Engineer: A tyrosine sits in a loop at this site on the target, an XS domain-containing protein from Pentapetalae, and a nanobody's CDR3 rests against it.

The target sequence is MWPPMVVIMNTQLEQDENEKWLGMGNQELLDNFKDYEKDVKARHSYGPKGHRGMSVLIFESSVVGYMEAERLNKHFENEGTDRDAWDQSLRRILYYPGGQRQLYGYMATKRDLDFFNQHCQGKSKLKFELVSYHERVVNELKQMNENNQQLIWYKNKIAKEQMHSKALEESFTLVSQRLRKE

The starting nanobody is QVQLVESGGGSVQAGGSLRLSCAASGRTDIIYAMAWFRQAPGKERENVAVIYWSDGKAYYAESVKGRFTISRDNAKNTVYLQMNSLKPEDTAVYYCAATRVDTDDYFDEGIYNYWGQGTQVTVSS

This is the structural model for those sequences.
Amino acid sequence: MWPPMVVIMNTQLEQDENEKWLGMGNQELLDNFKDYEKDVKARHSYGPKGHRGMSVLIFESSVVGYMEAERLNKHFENEGTDRDAWDQSLRRILYYPGGQRQLYGYMATKRDLDFFNQHCQGKSKLKFELVSYHERVVNELKQMNENNQQLIWYKNKIAKEQMHSKALEESFTLVSQRLRKE
Amino acid sequence: QVQLVESGGGSVQAGGSLRLSCAASGRTDIIYAMAWFRQAPGKERENVAVIYWSDGKAYYAESVKGRFTISRDNAKNTVYLQMNSLKPEDTAVYYCAATRVDTDDYFDEGIYNYWGQGTQVTVSS
């Protein structure tokens, strides 16, 4: 899915006097993720009752942006605050002792984005492409074959970071196969 | 709370100009952006223009680019919509709106927390 997106859950705050839910904004949300891509964009899901408790971080539409999104996804998995933890509503911790909010997060799927878009109109809908990771990597390699210097740089970067990701393993294999054929 | 009061609506001939004003009062320190929306009879409400409070950057719907200008007066907490070269299709109720939401989409009316009562703009052929 492109651009790469990470769903952030538990971003709803309190109700206002009209029973409309308030929620986290970009500054409050992104302050939790300062060690990731600097140009990450944020969107928040709204409906008739206000904020829906769902936000989305939108990474750069590139292999580098995907690696940053996957690194964040892995962080949530390692913390035990991923999709499975969020879906177990009876065991969901919303606040730490001391009152700090616990955020949950996971790599976005089409179903997640269709849910986000449920109340959006026209140009406000999140746009995405259902291009496989394999196709995206192959297309970037074809563009890079016109510039071998950039190809070497990306290959080295992927190799340095792939030890922690199955998706990066698949990318490295595809890159290596492509280079042997090209 | 934030309260918004629109003024400056009225009737004008096609090709004419109007300037709408929106005075904000109350907790104006929490505003991230202000916008103008409009609703013609039988149509959905649509975004016309947005101005960011922090840097004053403005954004426009394609239907009004080059004809409308959104601006603000920081000293008066007031936002203006200068409407030039008006057409009959600009006839609508114009609403001022403000948001306390920090987001990367300012066209979504769902993020706007505070709304004025609206002011009628009528453009005759």

Numbering runs sequentially along each chain, without an antibody scheme. How does the nanobody sit?

Analyst: That tyrosine is the target's Tyr46, flanked by the binder's Val101 and Ile111. CDR3 aspartates also reach the target's Asn26, Arg43 and Ser124. Every structure and outcome here comes from computation, not from a lab measurement.

Engineer: Is predicted binding preserved with Y32V, D104S and F107M in the binder?

Analyst: No, it's predicted to fall sharply. The binder's Asp104 hydrogen-bonds to the target's Asn26 and Ala42, its Phe107 rests on the target's Lys123, and its Tyr32, in CDR1, makes no lasting contact. The mutant has no reliable docked arrangement, so no change can be singled out. The start remains the running best.

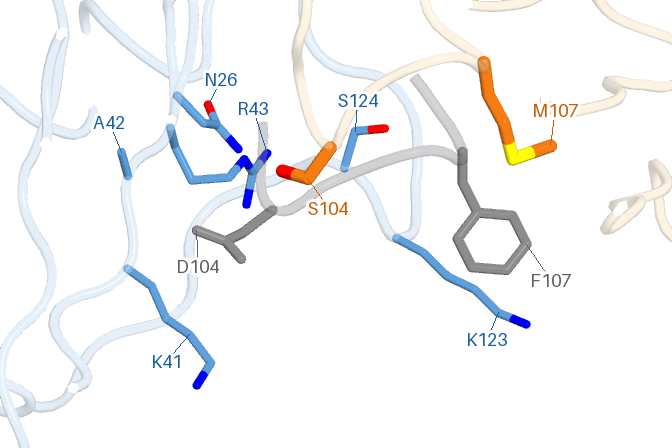
D104S and F107M near the target's Asn26, Ala42 and Lys123, with old side chains gray, new ones orange and target residues blue. Each close-up shows one of several predicted models, with close polar atoms joined by dashes; some don't hold up in repeat predictions, and the text doesn't count them.

Engineer: Do G110Q and N113K reduce the modelled affinity?

Analyst: Yes, modelled affinity drops steeply. The original CDR3 residues only graze the target, Gly110 at its Tyr46 and Asn113 at its Leu22. Those light contacts don't explain the loss, and the mutant cannot be placed with confidence.

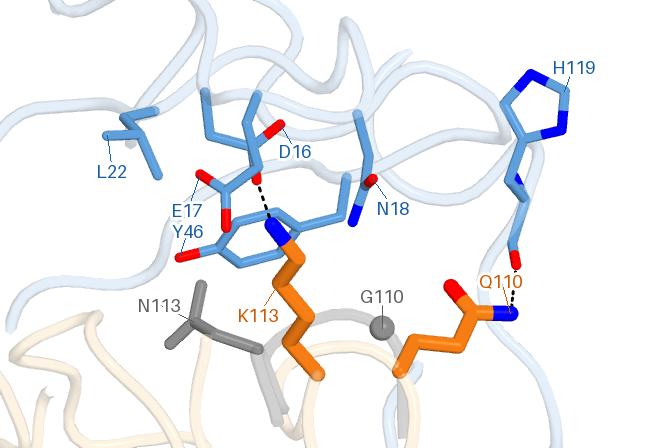
G110Q and N113K near the target's Leu22 and Tyr46.

Engineer: Would D104E with F107Y damage the interface?

Analyst: Yes, predicted binding suffers badly. Both changes are conservative, adding a methylene and a hydroxyl, yet no dependable complex emerges. The starting contacts with the target's Asn26, Ala42 and Lys123 may be easily upset. We keep the start.

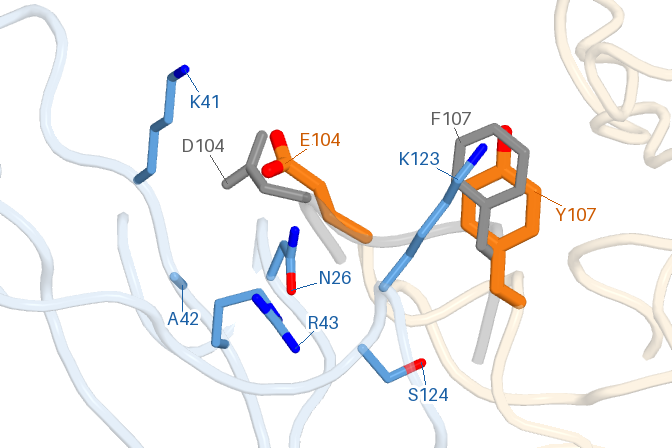
D104E and F107Y near the target's Asn26, Ala42 and Lys123.

Engineer: What do D105Q, Y106F and G110Y do to complex formation?

Analyst: It's predicted to be favoured, and this mutant becomes the running best. The binder's Tyr110 lies across the target's Tyr46, Gly47, Pro48 and His119, plausibly burying surface that glycine cannot cover. The binder's Gln105 gives up aspartate's salt bridge to the target's Arg43 but hydrogen-bonds to the target's His44 backbone, while the binder's Asp104 takes over the bridge. Position 106 stays out of steady contact. The changes arrive together, so none gets sole credit.

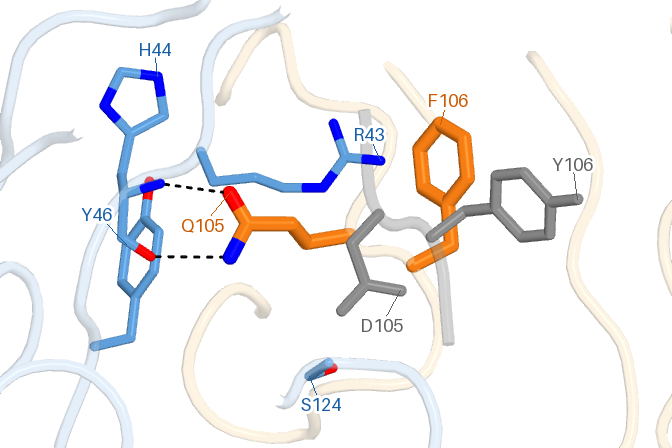
D105Q and Y106F, with the target's Arg43, His44, Tyr46 and Ser124.

Engineer: Does binding survive I30S, V101T and F107W in the predictions?

Analyst: Yes, it's predicted to be essentially preserved. The binder's position 30, in CDR1, has no stable contact either way. Its Thr101 brushes the target's Gly25 and Tyr46 as valine does, and the larger ring at 107 still leans on the target's Lys123. The running best stays.

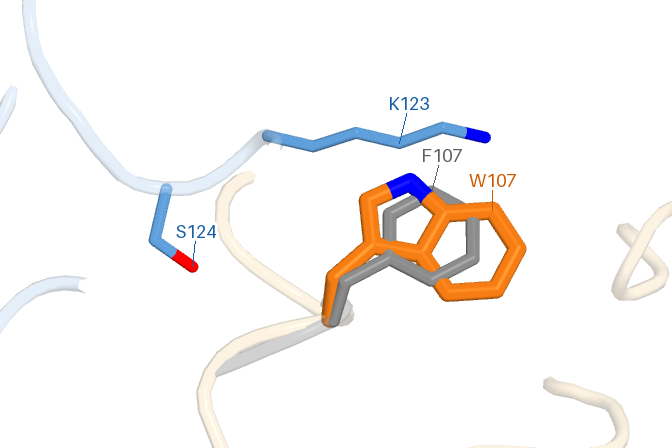
F107W beside the target's Lys123 and Ser124.

Engineer: Does V101T with I111A lower the expected affinity?

Analyst: No, it's expected to raise it, and both changes carry forward. The binder's Thr101 makes only light contact, while its Ala111 still touches the target's Tyr46. The binder's Asp108 now reaches that ring too, and its Asp104 regains a hydrogen bond to the target's Asn26. Trimming isoleucine may let CDR3 settle closer, though I111A is not tested alone.

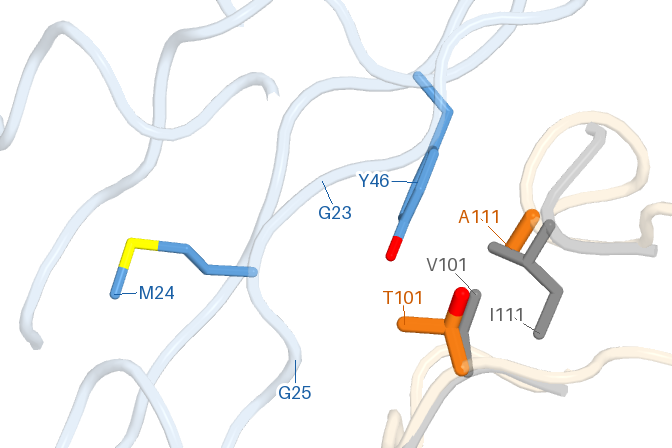
V101T and I111A by the target's Gly23, Met24, Gly25 and Tyr46.

Engineer: Would R100I, Q105Y and N113Q harm the interface?

Analyst: Yes, binding is predicted to suffer heavily, so they are dropped. The binder's Ile100 and Gln113 both lie against the target's Leu22. Its Tyr105 still meets the target's Arg43 but lacks glutamine's amide and loses the hydrogen bond to the target's His44. The salt bridge from the binder's Asp104 goes as well. The ring may fit this polar strand poorly, though the other changes could contribute.

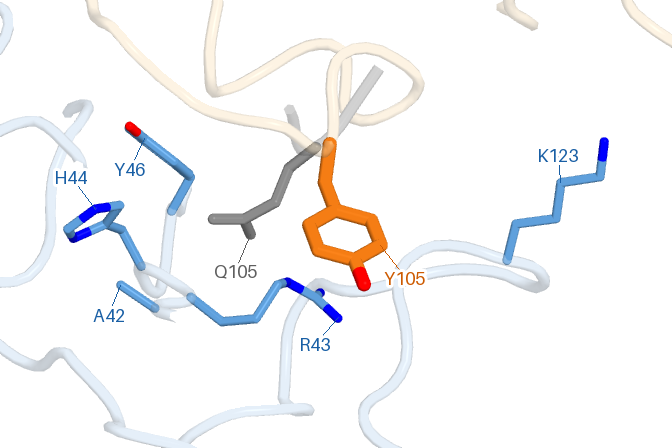
Q105Y near the target's Arg43, His44 and Tyr46.

Engineer: What is the forecast for T99M with F107S?

Analyst: Complex formation is predicted to be favoured, making this the running best. The binder's position 99 has no steady contact before or after, and its Ser107 only skims the target's Lys123 and Ser124, so the aromatic packing looks dispensable here. The binder's Asp102 gains contact with the target's Gly25 and a hydrogen bond to the target's Asn26 backbone, while Asp104 loses its own bond to that asparagine. Any benefit may come indirectly, through loop shape.

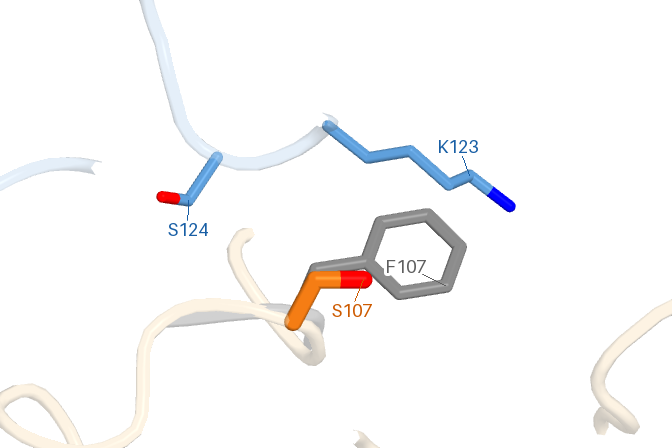
F107S beside the target's Lys123 and Ser124.

Engineer: Is modelled binding retained with T101I and D102I?

Analyst: No, it's greatly reduced in the model. The binder's Asp102 hydrogen-bonds to the backbone of the target's Asn26 and Gln27, at the start of a helix, where exposed amides suit a carboxylate. Isoleucine cannot accept those bonds, and the backbone pairing vanishes too. That is a likely cause, although the binder's Ile101 also slips off the target's Met24 and Tyr46. Neither change is kept.

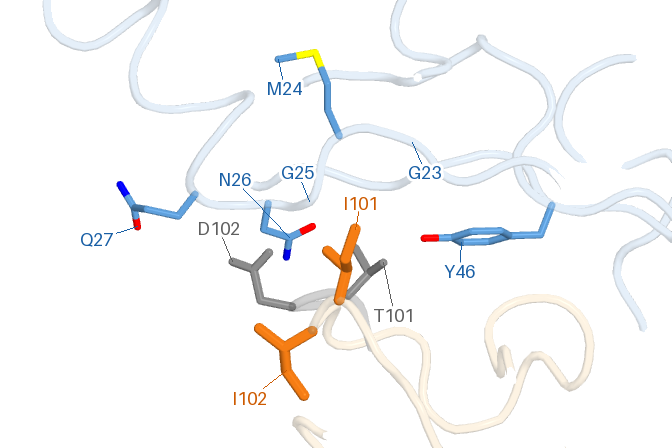
T101I and D102I near the target's Gly25, Asn26, Gln27 and Tyr46.

Engineer: Do R100W and D104E cut the predicted affinity?

Analyst: Yes, they're predicted to reduce it, so the running best stands. The binder's Trp100 rests on the target's Leu22 just as arginine does. Its Glu104 keeps the negative charge but loses the salt bridge to the target's Arg43, merely grazing the target's Asn26. The binder's framework Glu44 also leaves the target's Gln121. Either change could be responsible.

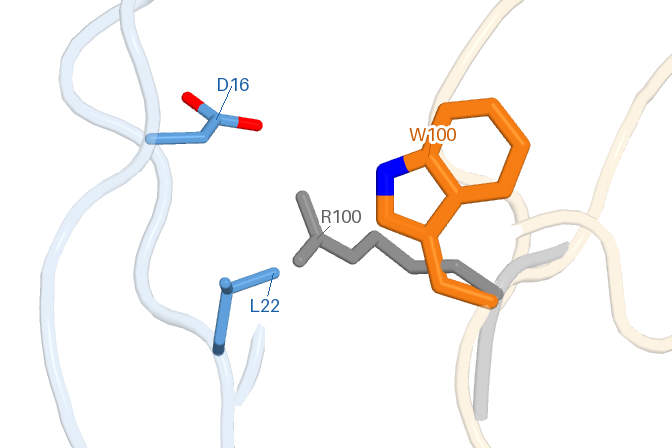
R100W near the target's Asp16 and Leu22.

Engineer: Can you tell me whether D104Q with S107D damages the interface?

Analyst: No, predicted binding holds about level, and the running best stays. The binder's Gln104 loses the bridge to the target's Arg43, but its Asp107 settles against the target's positively charged Lys123, and its Thr103 against the target's His44 and Tyr46. These may compensate, so the salt bridge appears replaceable.

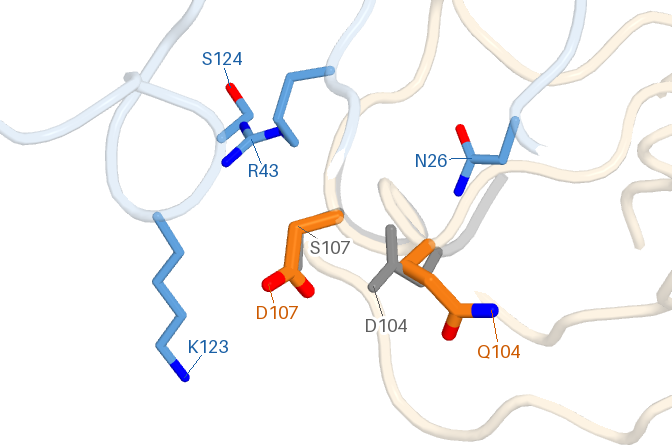
D104Q and S107D near the target's Asn26, Arg43 and Lys123.

Engineer: How does complex formation fare with T103D, D104T and Y110H?

Analyst: It's predicted to be disfavoured, and we keep none of them. The binder's Asp103 gains a hydrogen bond to the target's Tyr46, while its Thr104 trades the salt bridge with the target's Arg43 for a hydrogen bond. The binder's smaller His110 bonds through its backbone to the target's Lys20 but no longer reaches the target's His119. The new bonds apparently fail to offset the losses.

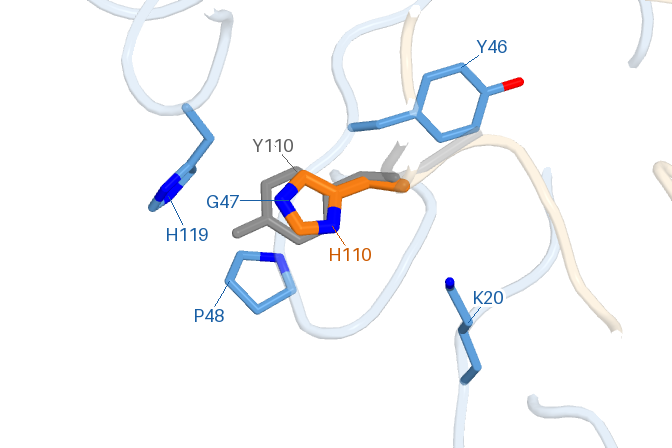
Y110H with the target's Lys20, Tyr46, Gly47, Pro48 and His119.

Engineer: Is expected binding preserved with D102T and Y114F?

Analyst: No, it's expected to weaken, so both are set aside. The binder's Thr102 keeps the backbone pairing with the target's Asn26 but loses aspartate's side-chain bonds to that helix. Lacking a hydroxyl, the binder's Phe114 loses tyrosine's hydrogen bond to the target's Glu17. Both remove polar anchors, and either could account for the decline.

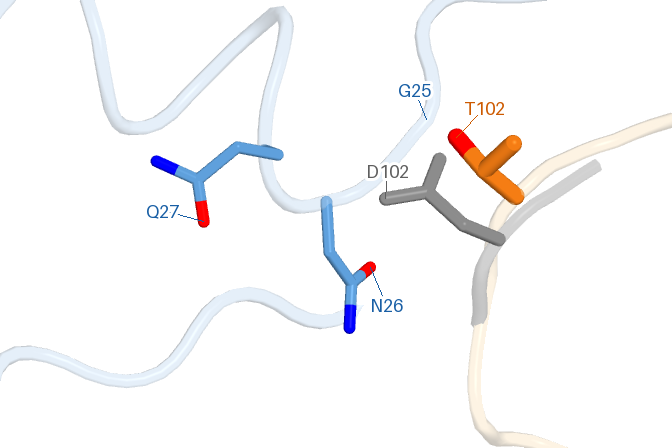
D102T beside the target's Gly25, Asn26 and Gln27.

Engineer: Do D104G and D108N reduce the computed affinity?

Analyst: Yes, computed affinity falls a long way, and the running best is unchanged. The binder's Gly104 holds the target's Arg43 only through a backbone hydrogen bond. Its Asn108 swaps packing on the target's Tyr46 and Ser124 for hydrogen bonds, while its Asp102 loses part of its grip. Removing both negative charges and adding a flexible glycine may unsettle CDR3.

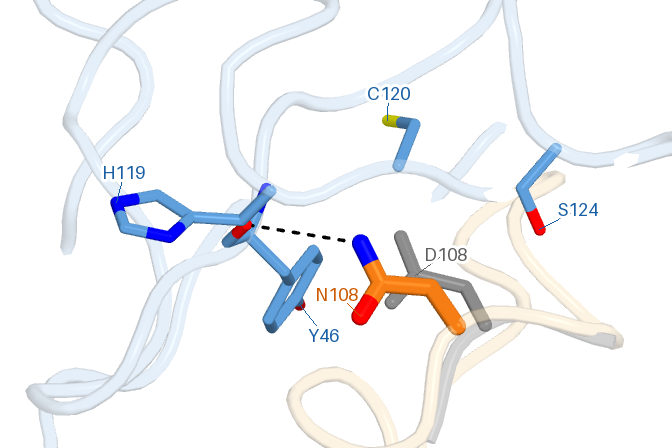
D108N near the target's Tyr46, His119, Cys120 and Ser124.

Engineer: Would T103R with Y110W hurt the interface?

Analyst: Yes, binding is predicted to suffer severely. The binder's Arg103 lies on the target's Tyr46, and its Trp110 covers the target's Tyr46, Gly47 and Pro48 but misses His119. The binder's Asp108 leaves that tyrosine, and its Asp102 loses a bond to the target's Asn26 backbone. The added bulk may crowd the site.

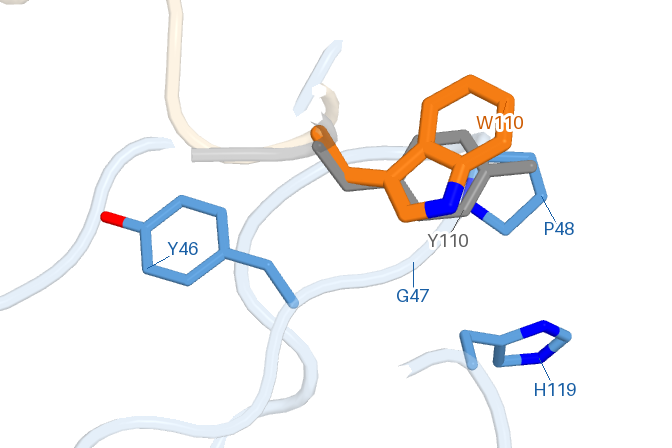
Y110W with the target's Tyr46, Gly47, Pro48 and His119.

Engineer: Which design is best overall?

Analyst: The one carrying T99M, V101T, D105Q, Y106F, F107S, G110Y and I111A. It is predicted to bind far better than the start, with a confidently modelled interface.

Its sequence is QVQLVESGGGSVQAGGSLRLSCAASGRTDIIYAMAWFRQAPGKERENVAVIYWSDGKAYYAESVKGRFTISRDNAKNTVYLQMNSLKPEDTAVYYCAAMRTDTDQFSDEYAYNYWGQGTQVTVSS

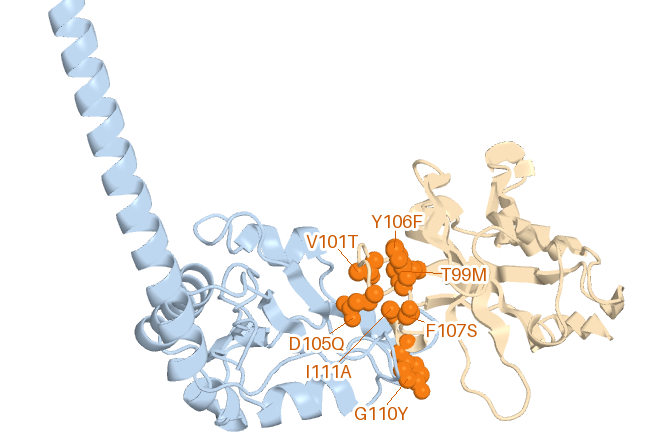
The whole final complex, with the target pale blue, the binder pale orange and side chains that differ from the start as orange spheres.

Engineer: So what does this target want from a binder?

Analyst: The predictions favour a CDR3 that surrounds the target's Tyr46 and makes polar contacts on either side. On the binder, that means tyrosine at 110 to span the target's Tyr46 through Pro48 and reach its His119, with a small alanine at 111 and aspartate at 108 alongside. They favour aspartate at 102 for the backbone of the target's Asn26 and Gln27, glutamine at 105 for its His44 backbone, and tyrosine at 114 for its Glu17. The binder's Arg100 rests on the target's Leu22, and its Asp104 pairs with the target's Arg43, although glutamine is tolerated there alongside Asp107. Position 107 needs no aromatic ring.

The predictions disfavour mutants that remove the carboxylate at 102, put a ring at 105, replace Tyr110 with histidine or tryptophan, or strip the charges from both 104 and 108. Every mutant combines changes, so these preferences for individual positions remain inferences.